# Mutational analysis of a minibinder against a phosphotyrosine protein phosphatase I domain

The target was a phosphotyrosine protein phosphatase I domain-containing protein from Actinomycetes.

Target sequence: MHVLFVCTGNVCRSPTAERLAVAYAEELGITDLTAESAGTRAAVGRPMEPTAAQVLEGLGGDPSDFTARMLTADLAADADLVLTMTERQREKVLALAPEQLKKTFTLREAARLAEAADAKSVADLAAARPRHKADDTPEDVPDPMGQDEDTFLTIGSEIADLLGVVARSVRL

Starting binder: QFESFDAAADAFLERLEEKYARRIEEWRKRRRDDGGPLTDEERREYFFYRILRRARRRNRLARFFIFLAFLRRRQ

Co-folded model of the target and the binder:
Amino acid sequence: MHVLFVCTGNVCRSPTAERLAVAYAEELGITDLTAESAGTRAAVGRPMEPTAAQVLEGLGGDPSDFTARMLTADLAADADLVLTMTERQREKVLALAPEQLKKTFTLREAARLAEAADAKSVADLAAARPRHKADDTPEDVPDPMGQDEDTFLTIGSEIADLLGVVARSVRL
Amino acid sequence: QFESFDAAADAFLERLEEKYARRIEEWRKRRRDDGGPLTDEERREYFFYRILRRARRRNRLARFFIFLAFLRRRQ
Repeated sequence: MHVLFVCTGNVCRSPTAERLAVAYAEELGITDLTAESAGTRAAVGRPMEPTAAQVLEGLGGDPSDFTARMLTADLAADADLVLTMTERQREKVLALAPEQLKKTFTLREAARLAEAADAKSVADLAAARPRHKADDTPEDVPDPMGQDEDTFLTIGSEIADLLGVVARSVRL
Repeated sequence: QFESFDAAADAFLERLEEKYARRIEEWRKRRRDDGGPLTDEERREYFFYRILRRARRRNRLARFFIFLAFLRRRQ
């Protein structure tokens, strides 16, 4: 299983998700899970934002040796699952790579579908989407950039929680 | 297995609240993150407390890893 996480800058949200997925897989002895991240308007070559990196360390992930990269169609095609932080980012993935529709979800949508349908695979998530439509609540993980440290803590903790929910679907 | 770690995480959180009860209260009354009277180690412990307190009980993996990360950092 290869997972691609996507946000805008690739310095806060998607690197947090990438590095938590790697840390959790390593601790659980899962050797066939890999993760990457990319940005729709990435700060290419930059390390993680310092506050996001602190929060990631506190959540058990490792921010070292991370560098931001731009999303490409090949990155989306090579992944088994694409998880974006916002609906707009999902739209940008699909504009770039429309054939990846059935494996591209927001993180919040994937978590909701995993719980509602007891999904066991990426195919189960895709099949569940038309039967488990969201209410009017936005399915975005907000951008913490420019906000205080408490916002970074809240967003990082939410990403960890949503990953835990999705992991039941893609791990079994 | 994770049920026992959830209980340990809750007990650990209660211990940190008790250990820092007066200092946490003084910090909150200032309504700013200005580096106050806490030592660097106390600041790191308070940081992990804020992370652990936010972790959802249903996400036992995250709670477990926060707990281990804190123990590793204490050395």

All structures and binding outcomes described here were computed rather than measured.

## 1. p.Phe48His/p.Arg54Gln

Introduced into the starting binder, p.Phe48His/p.Arg54Gln was a predicted setback for binding. In binder helix 2, Phe48 had rested on target Gly58, while Arg54 had paired with target Asp150 and lain against Leu153. The variant could not be placed reliably on the target. Lost hydrophobic cover or lost charge may have been responsible, and the starting design remained the incumbent.

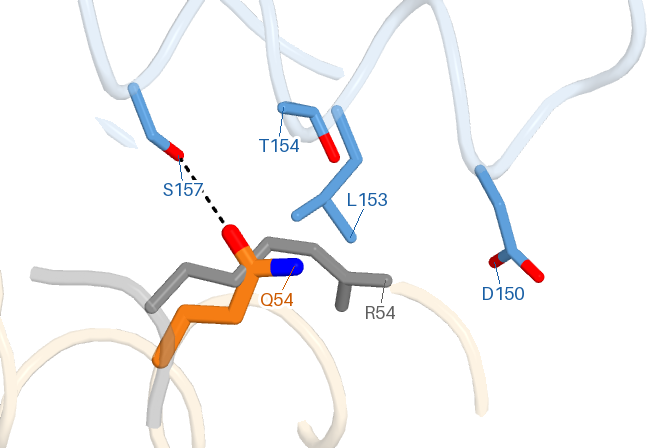
Binder p.Arg54Gln, with the old side chain in gray, the new in orange, and target Asp150, Leu153, Thr154 and Ser157 in blue. These views use one predicted model apiece and draw its polar contacts as dashes; the description keeps to bonds found in a majority of the models.

## 2. p.Leu68Ile

The mutation modeled here, p.Leu68Ile, appeared to leave binding unaffected. Either side chain at this helix 3 position only grazed target Glu27, so its branching probably mattered little. Small gains elsewhere, including a hydrogen bond from binder Asn59 to target Asp161, brought no overall benefit, and Leu68 stayed.

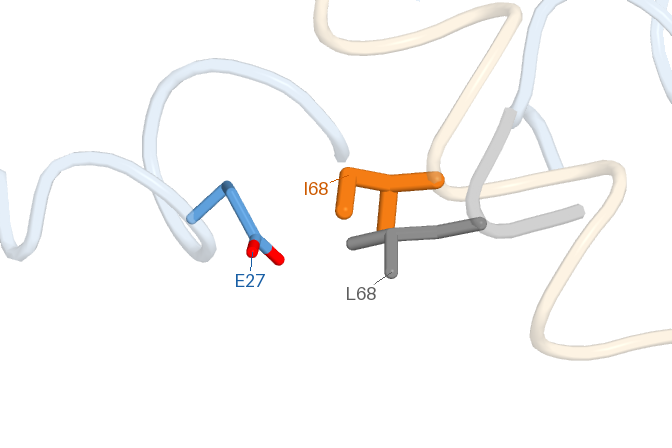
Binder p.Leu68Ile beside target Glu27.

## 3. p.Phe48Met/p.Asn59Asp/p.Phe65Val

The p.Phe48Met/p.Asn59Asp/p.Phe65Val variant was expected to bind more strongly than the incumbent. In the binder's loop, Asn59 had hydrogen-bonded to the backbone of target Ala160 and touched Asp161. Asp59 instead made a backbone hydrogen bond with Asp161, lay against Gly164 and formed a salt bridge with Arg168.

In helix 3, Val65 retained the phenylalanine's contacts with target Tyr24 and Glu27 and added Gly60, whereas Met48 in helix 2 only brushed target Gly58. Binder Arg43 also gained a salt bridge to target Glu149, and binder Arg58 lost one to Glu115. No single mutation could be credited, and all three were carried forward.

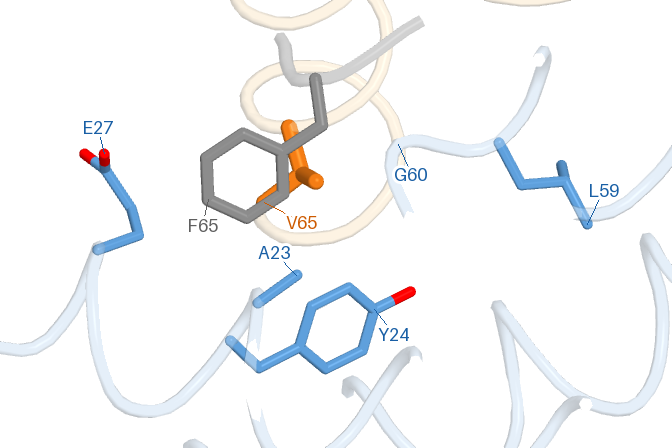
Binder p.Phe65Val with target Ala23, Tyr24, Glu27, Leu59 and Gly60.

## 4. p.Arg58Leu

On this background, p.Arg58Leu was a predicted improvement for binding. Leucine preserved the loop's packing on target Ser157 and Asp161 while giving up the arginine's salt bridge to Asp161, and neighboring binder Asp59 gained contact with target Val165. A compact nonpolar side chain may have seated the loop better than a long, flexible, charged one. Leu58 entered the incumbent.

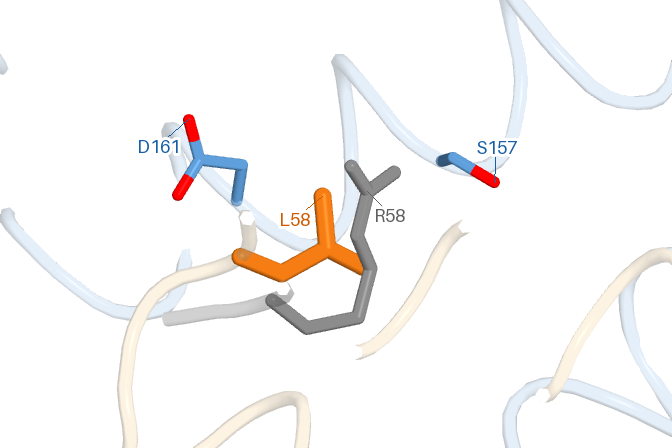
Binder p.Arg58Leu against target Ser157 and Asp161.

## 5. p.Asp59Tyr

When modeled, p.Asp59Tyr appeared to impair binding severely. Asp59 had fitted against target Asp161, Gly164 and Val165 while pairing with Arg168, but tyrosine yielded no dependable complex. The ring was probably too bulky for a site so close to the target helix, and it also removed the charge. Asp59 was retained.

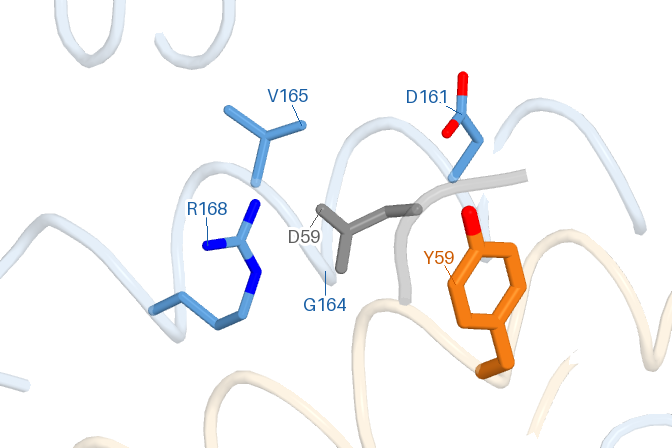
Binder p.Asp59Tyr, laid onto the earlier design's pose, with target Asp161, Gly164, Val165 and Arg168.

## 6. p.Leu61Glu/p.Phe64Val

The p.Leu61Glu/p.Phe64Val variant was expected to bind more weakly than the incumbent. In binder helix 3, Leu61 had bridged target Tyr24, Leu28, Gly164 and Arg168, whereas glutamate touched only Arg168. Val64 lost the phenylalanine's contact with target Glu27 and scarcely reached Leu28. A carboxylate plausibly suited this partly hydrophobic patch poorly, although the shortening at position 64 may also have contributed. Both were discarded.

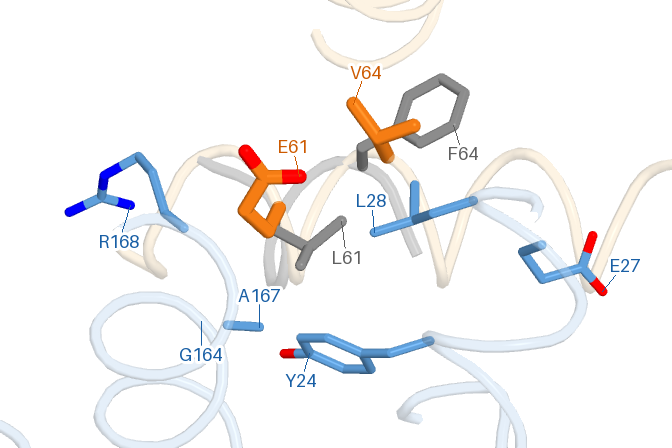
Binder p.Leu61Glu/p.Phe64Val with target Tyr24, Glu27, Leu28, Gly164, Ala167 and Arg168.

## 7. p.Ser4Glu/p.Phe47Ile/p.Arg53Lys

In this step, p.Ser4Glu/p.Phe47Ile/p.Arg53Lys was predicted to be neutral for binding. Binder positions 4 and 53 made no lasting target contact before or after. In helix 2, Phe47 had covered target Gln54, Val55, Glu149 and Leu153, while isoleucine reached only Gln54. New contacts from binder Arg43 to target Gln54 and from binder Ile51 to target Leu59 may have compensated. The incumbent was unchanged.

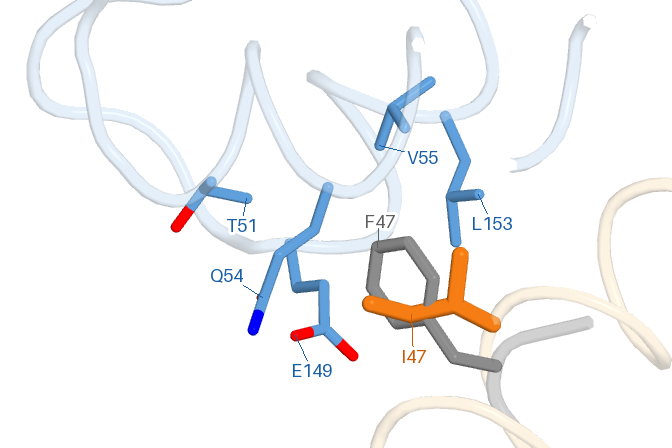
Binder p.Phe47Ile with target Thr51, Gln54, Val55, Glu149 and Leu153.

## 8. p.Glu45Thr/p.Arg50Lys

The modeled pair p.Glu45Thr/p.Arg50Lys appeared to enhance binding. In binder helix 2, position 45 remained clear of the target, and Lys50 reproduced the arginine's salt bridges to target Glu149 and Asp150 and its packing on Leu153. Binder Arg54 gained contact with target Ser157 but lost its salt bridge to Asp150. These contacts did not readily explain the gain, and both mutations were adopted.

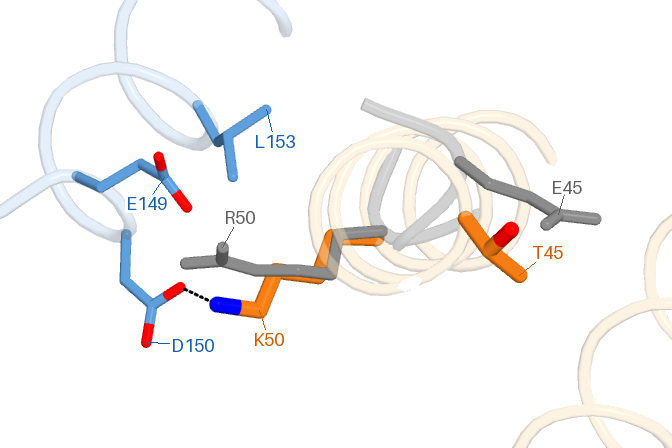
Binder p.Glu45Thr/p.Arg50Lys with target Glu149, Asp150 and Leu153.

## 9. p.Asp59Ser/p.Ala69Ser/p.Arg72Lys

For p.Asp59Ser/p.Ala69Ser/p.Arg72Lys, predicted binding was on par with the incumbent. Binder Ser59 lost the salt bridge to target Arg168 and only skimmed Asp161 and Gly164. In helix 3, position 69 stayed marginal, and Lys72 lost a faint contact with target Gly60. The tolerance of serine suggested that small size mattered more than charge at position 59, though added packing by binder Ile51, Leu58 and Val65 may have masked a cost. None was kept.

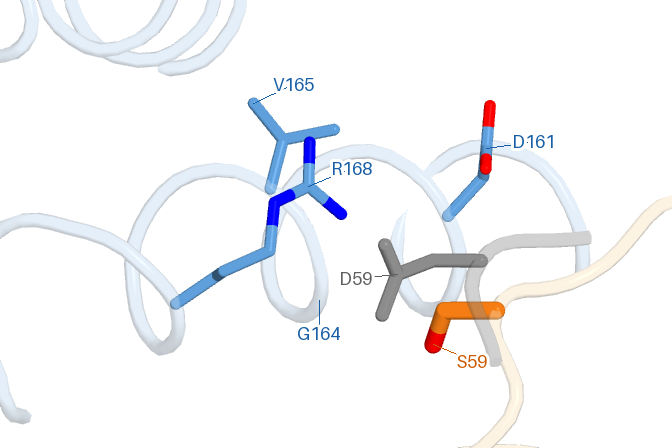
Binder p.Asp59Ser with target Asp161, Gly164, Val165 and Arg168.

## 10. p.Phe67Tyr

Introduced alone, p.Phe67Tyr was a neutral change for predicted binding. Neither ring at this helix 3 position engaged the target consistently, so the added hydroxyl presumably had no partner there. Phe67 remained.

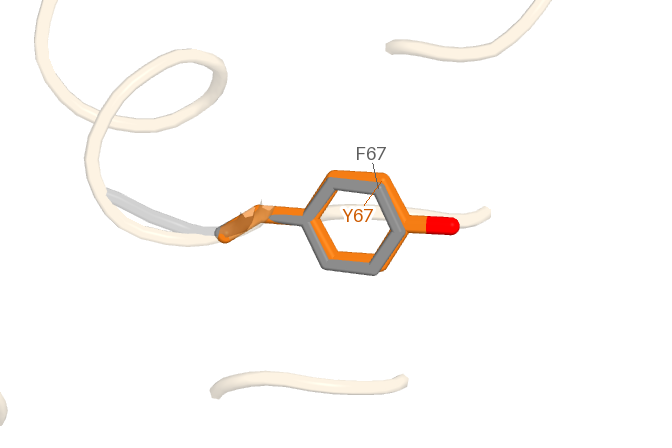
Binder p.Phe67Tyr, with no target residue near enough to be drawn.

## 11. p.Arg60Tyr/p.Leu61His/p.Phe64His

The combination p.Arg60Tyr/p.Leu61His/p.Phe64His appeared in the model to impair binding. In binder helix 3, Tyr60 still lay against target Arg168, without the arginine's like charge. His61 kept the contacts with target Tyr24, Leu28 and Arg168 but lost Gly164, and both histidines hydrogen-bonded to Glu27.

These apparent gains came with the loss of packing between binder Phe2 and target Arg168, and between binder Asp59 and target Val165. As in step 6, nonpolar side chains seemed to serve this patch better, although no mutation was isolated. The incumbent stood.

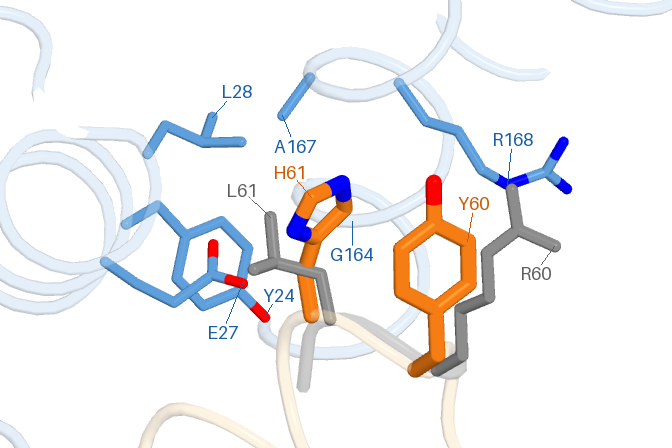
Binder p.Arg60Tyr/p.Leu61His with target Tyr24, Glu27, Leu28, Gly164, Ala167 and Arg168.

## 12. p.Phe67Tyr/p.Leu71Val

The p.Phe67Tyr/p.Leu71Val variant was expected to bind about as well as the incumbent. Both helix 3 positions lacked persistent target contacts before and after, which probably explained their tolerance. Neither mutation was taken up.

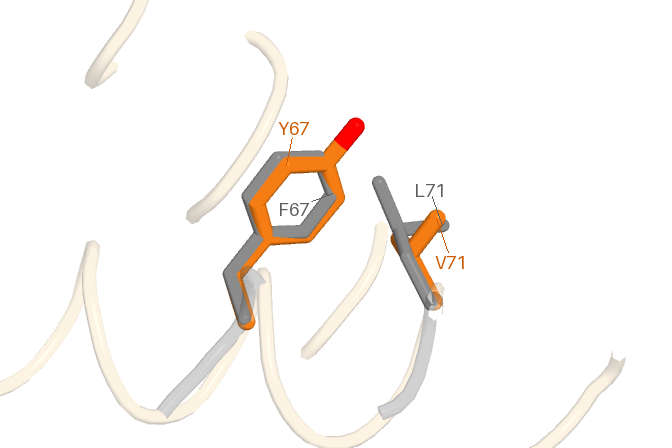
Binder p.Phe67Tyr/p.Leu71Val, with no target residue within drawing range.

## 13. p.Phe47His/p.Asp59Phe/p.Phe64Leu

Introduced together, p.Phe47His/p.Asp59Phe/p.Phe64Leu was a major predicted setback for binding. No credible binding arrangement emerged. The mutations removed the binder's phenyl rings over target Val55 and Leu153 (position 47) and Glu27 (position 64), and again placed a ring at loop position 59. Given step 5, Phe59 was the likeliest cause, though the others could have contributed. The variant was dropped.

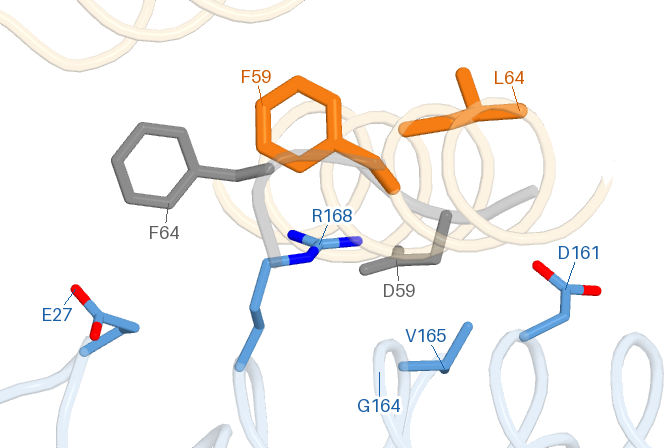
Binder p.Asp59Phe/p.Phe64Leu, laid onto the earlier design's pose, with target Glu27, Asp161, Gly164, Val165 and Arg168.

## 14. p.Lys50Pro/p.Arg54Gln/p.Phe64Tyr

As modeled, p.Lys50Pro/p.Arg54Gln/p.Phe64Tyr appeared to impair binding greatly. The variant had no reliable placement on the target. Proline removed the binder's salt bridges from position 50 to target Glu149 and Asp150 and probably distorted helix 2. Gln54, also present in step 1, replaced an arginine that had packed along target Leu153 and Ser157 and hydrogen-bonded to Thr154. The effect of Tyr64, at the position facing target Glu27, could not be separated, and the incumbent was retained.

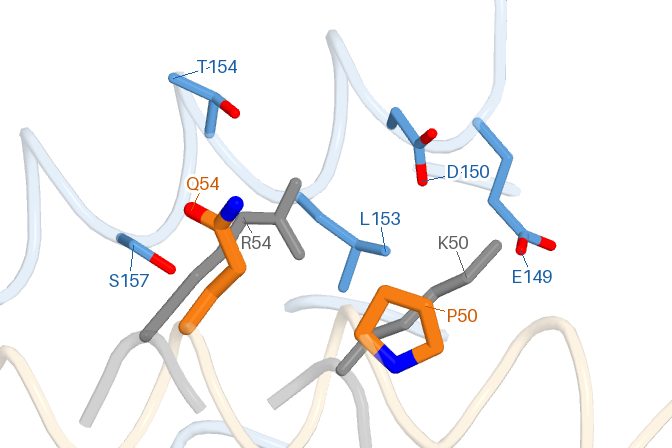
Binder p.Lys50Pro/p.Arg54Gln, laid onto the earlier design's pose, with target Glu149, Asp150, Leu153, Thr154 and Ser157.

## 15. p.Phe2Arg/p.Asp59Pro/p.Arg60Leu

The p.Phe2Arg/p.Asp59Pro/p.Arg60Leu variant was expected to bind far more weakly than the incumbent. All three original binder residues, from helix 1, the loop and helix 3, had touched target Arg168, and none of their replacements did. Pro59 kept only packing on target Asp161, and binder Ala62 lost contact with target Ala160. Proline lacks a backbone amide hydrogen and restricts loop geometry, which may have compounded the retreat from Arg168. The mutations were not kept.

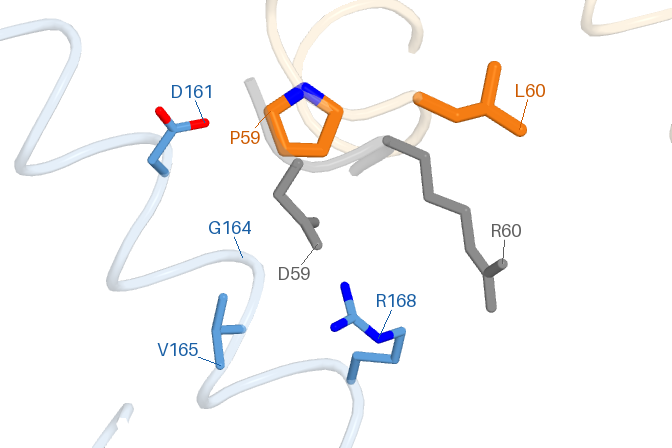
Binder p.Asp59Pro/p.Arg60Leu with target Asp161, Gly164, Val165 and Arg168.

## The resulting design and the target's preferences

The best design was the incumbent from step 8, carrying p.Glu45Thr/p.Phe48Met/p.Arg50Lys/p.Arg58Leu/p.Asn59Asp/p.Phe65Val. It was predicted to bind far better than the starting binder, with a confidently modeled interface.

Final binder: QFESFDAAADAFLERLEEKYARRIEEWRKRRRDDGGPLTDEERRTYFMYKILRRARRLDRLARFVIFLAFLRRRQ

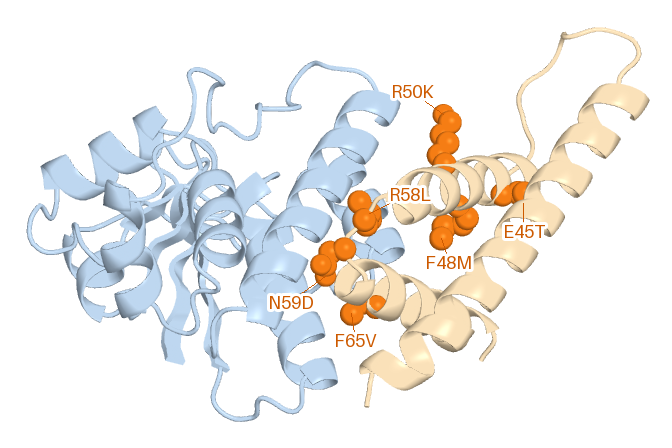
The whole final complex, with the target in pale blue, the binder in pale orange and side chains that differ from the start as orange spheres.

Along binder helix 2, the predictions favored a positive side chain at position 50, facing target Glu149 and Asp150, and hydrophobic residues at 47 and 51 over target Val55, Leu59 and Leu153. Arginine was retained at 54, where glutamine was tried only in combinations that fared worse.

In the loop, they favored leucine over arginine at 58, against target Ser157 and Asp161, and a small polar residue at 59. Aspartate there reached target Arg168, but serine was also tolerated.

In helix 3, they favored nonpolar Leu61 and Phe64 against target Tyr24, Glu27 and Leu28, with Val65 and Ile66 extending the contact to target Gly60 and Leu59. Conservative changes at binder positions 67, 68 and 71 made little difference.

The predictions argued most directly against a bulky ring at 59. From combined mutations, they also disfavored proline at 50 or 59, polar replacements at 61, and stripping away the binder's contacts around target Arg168.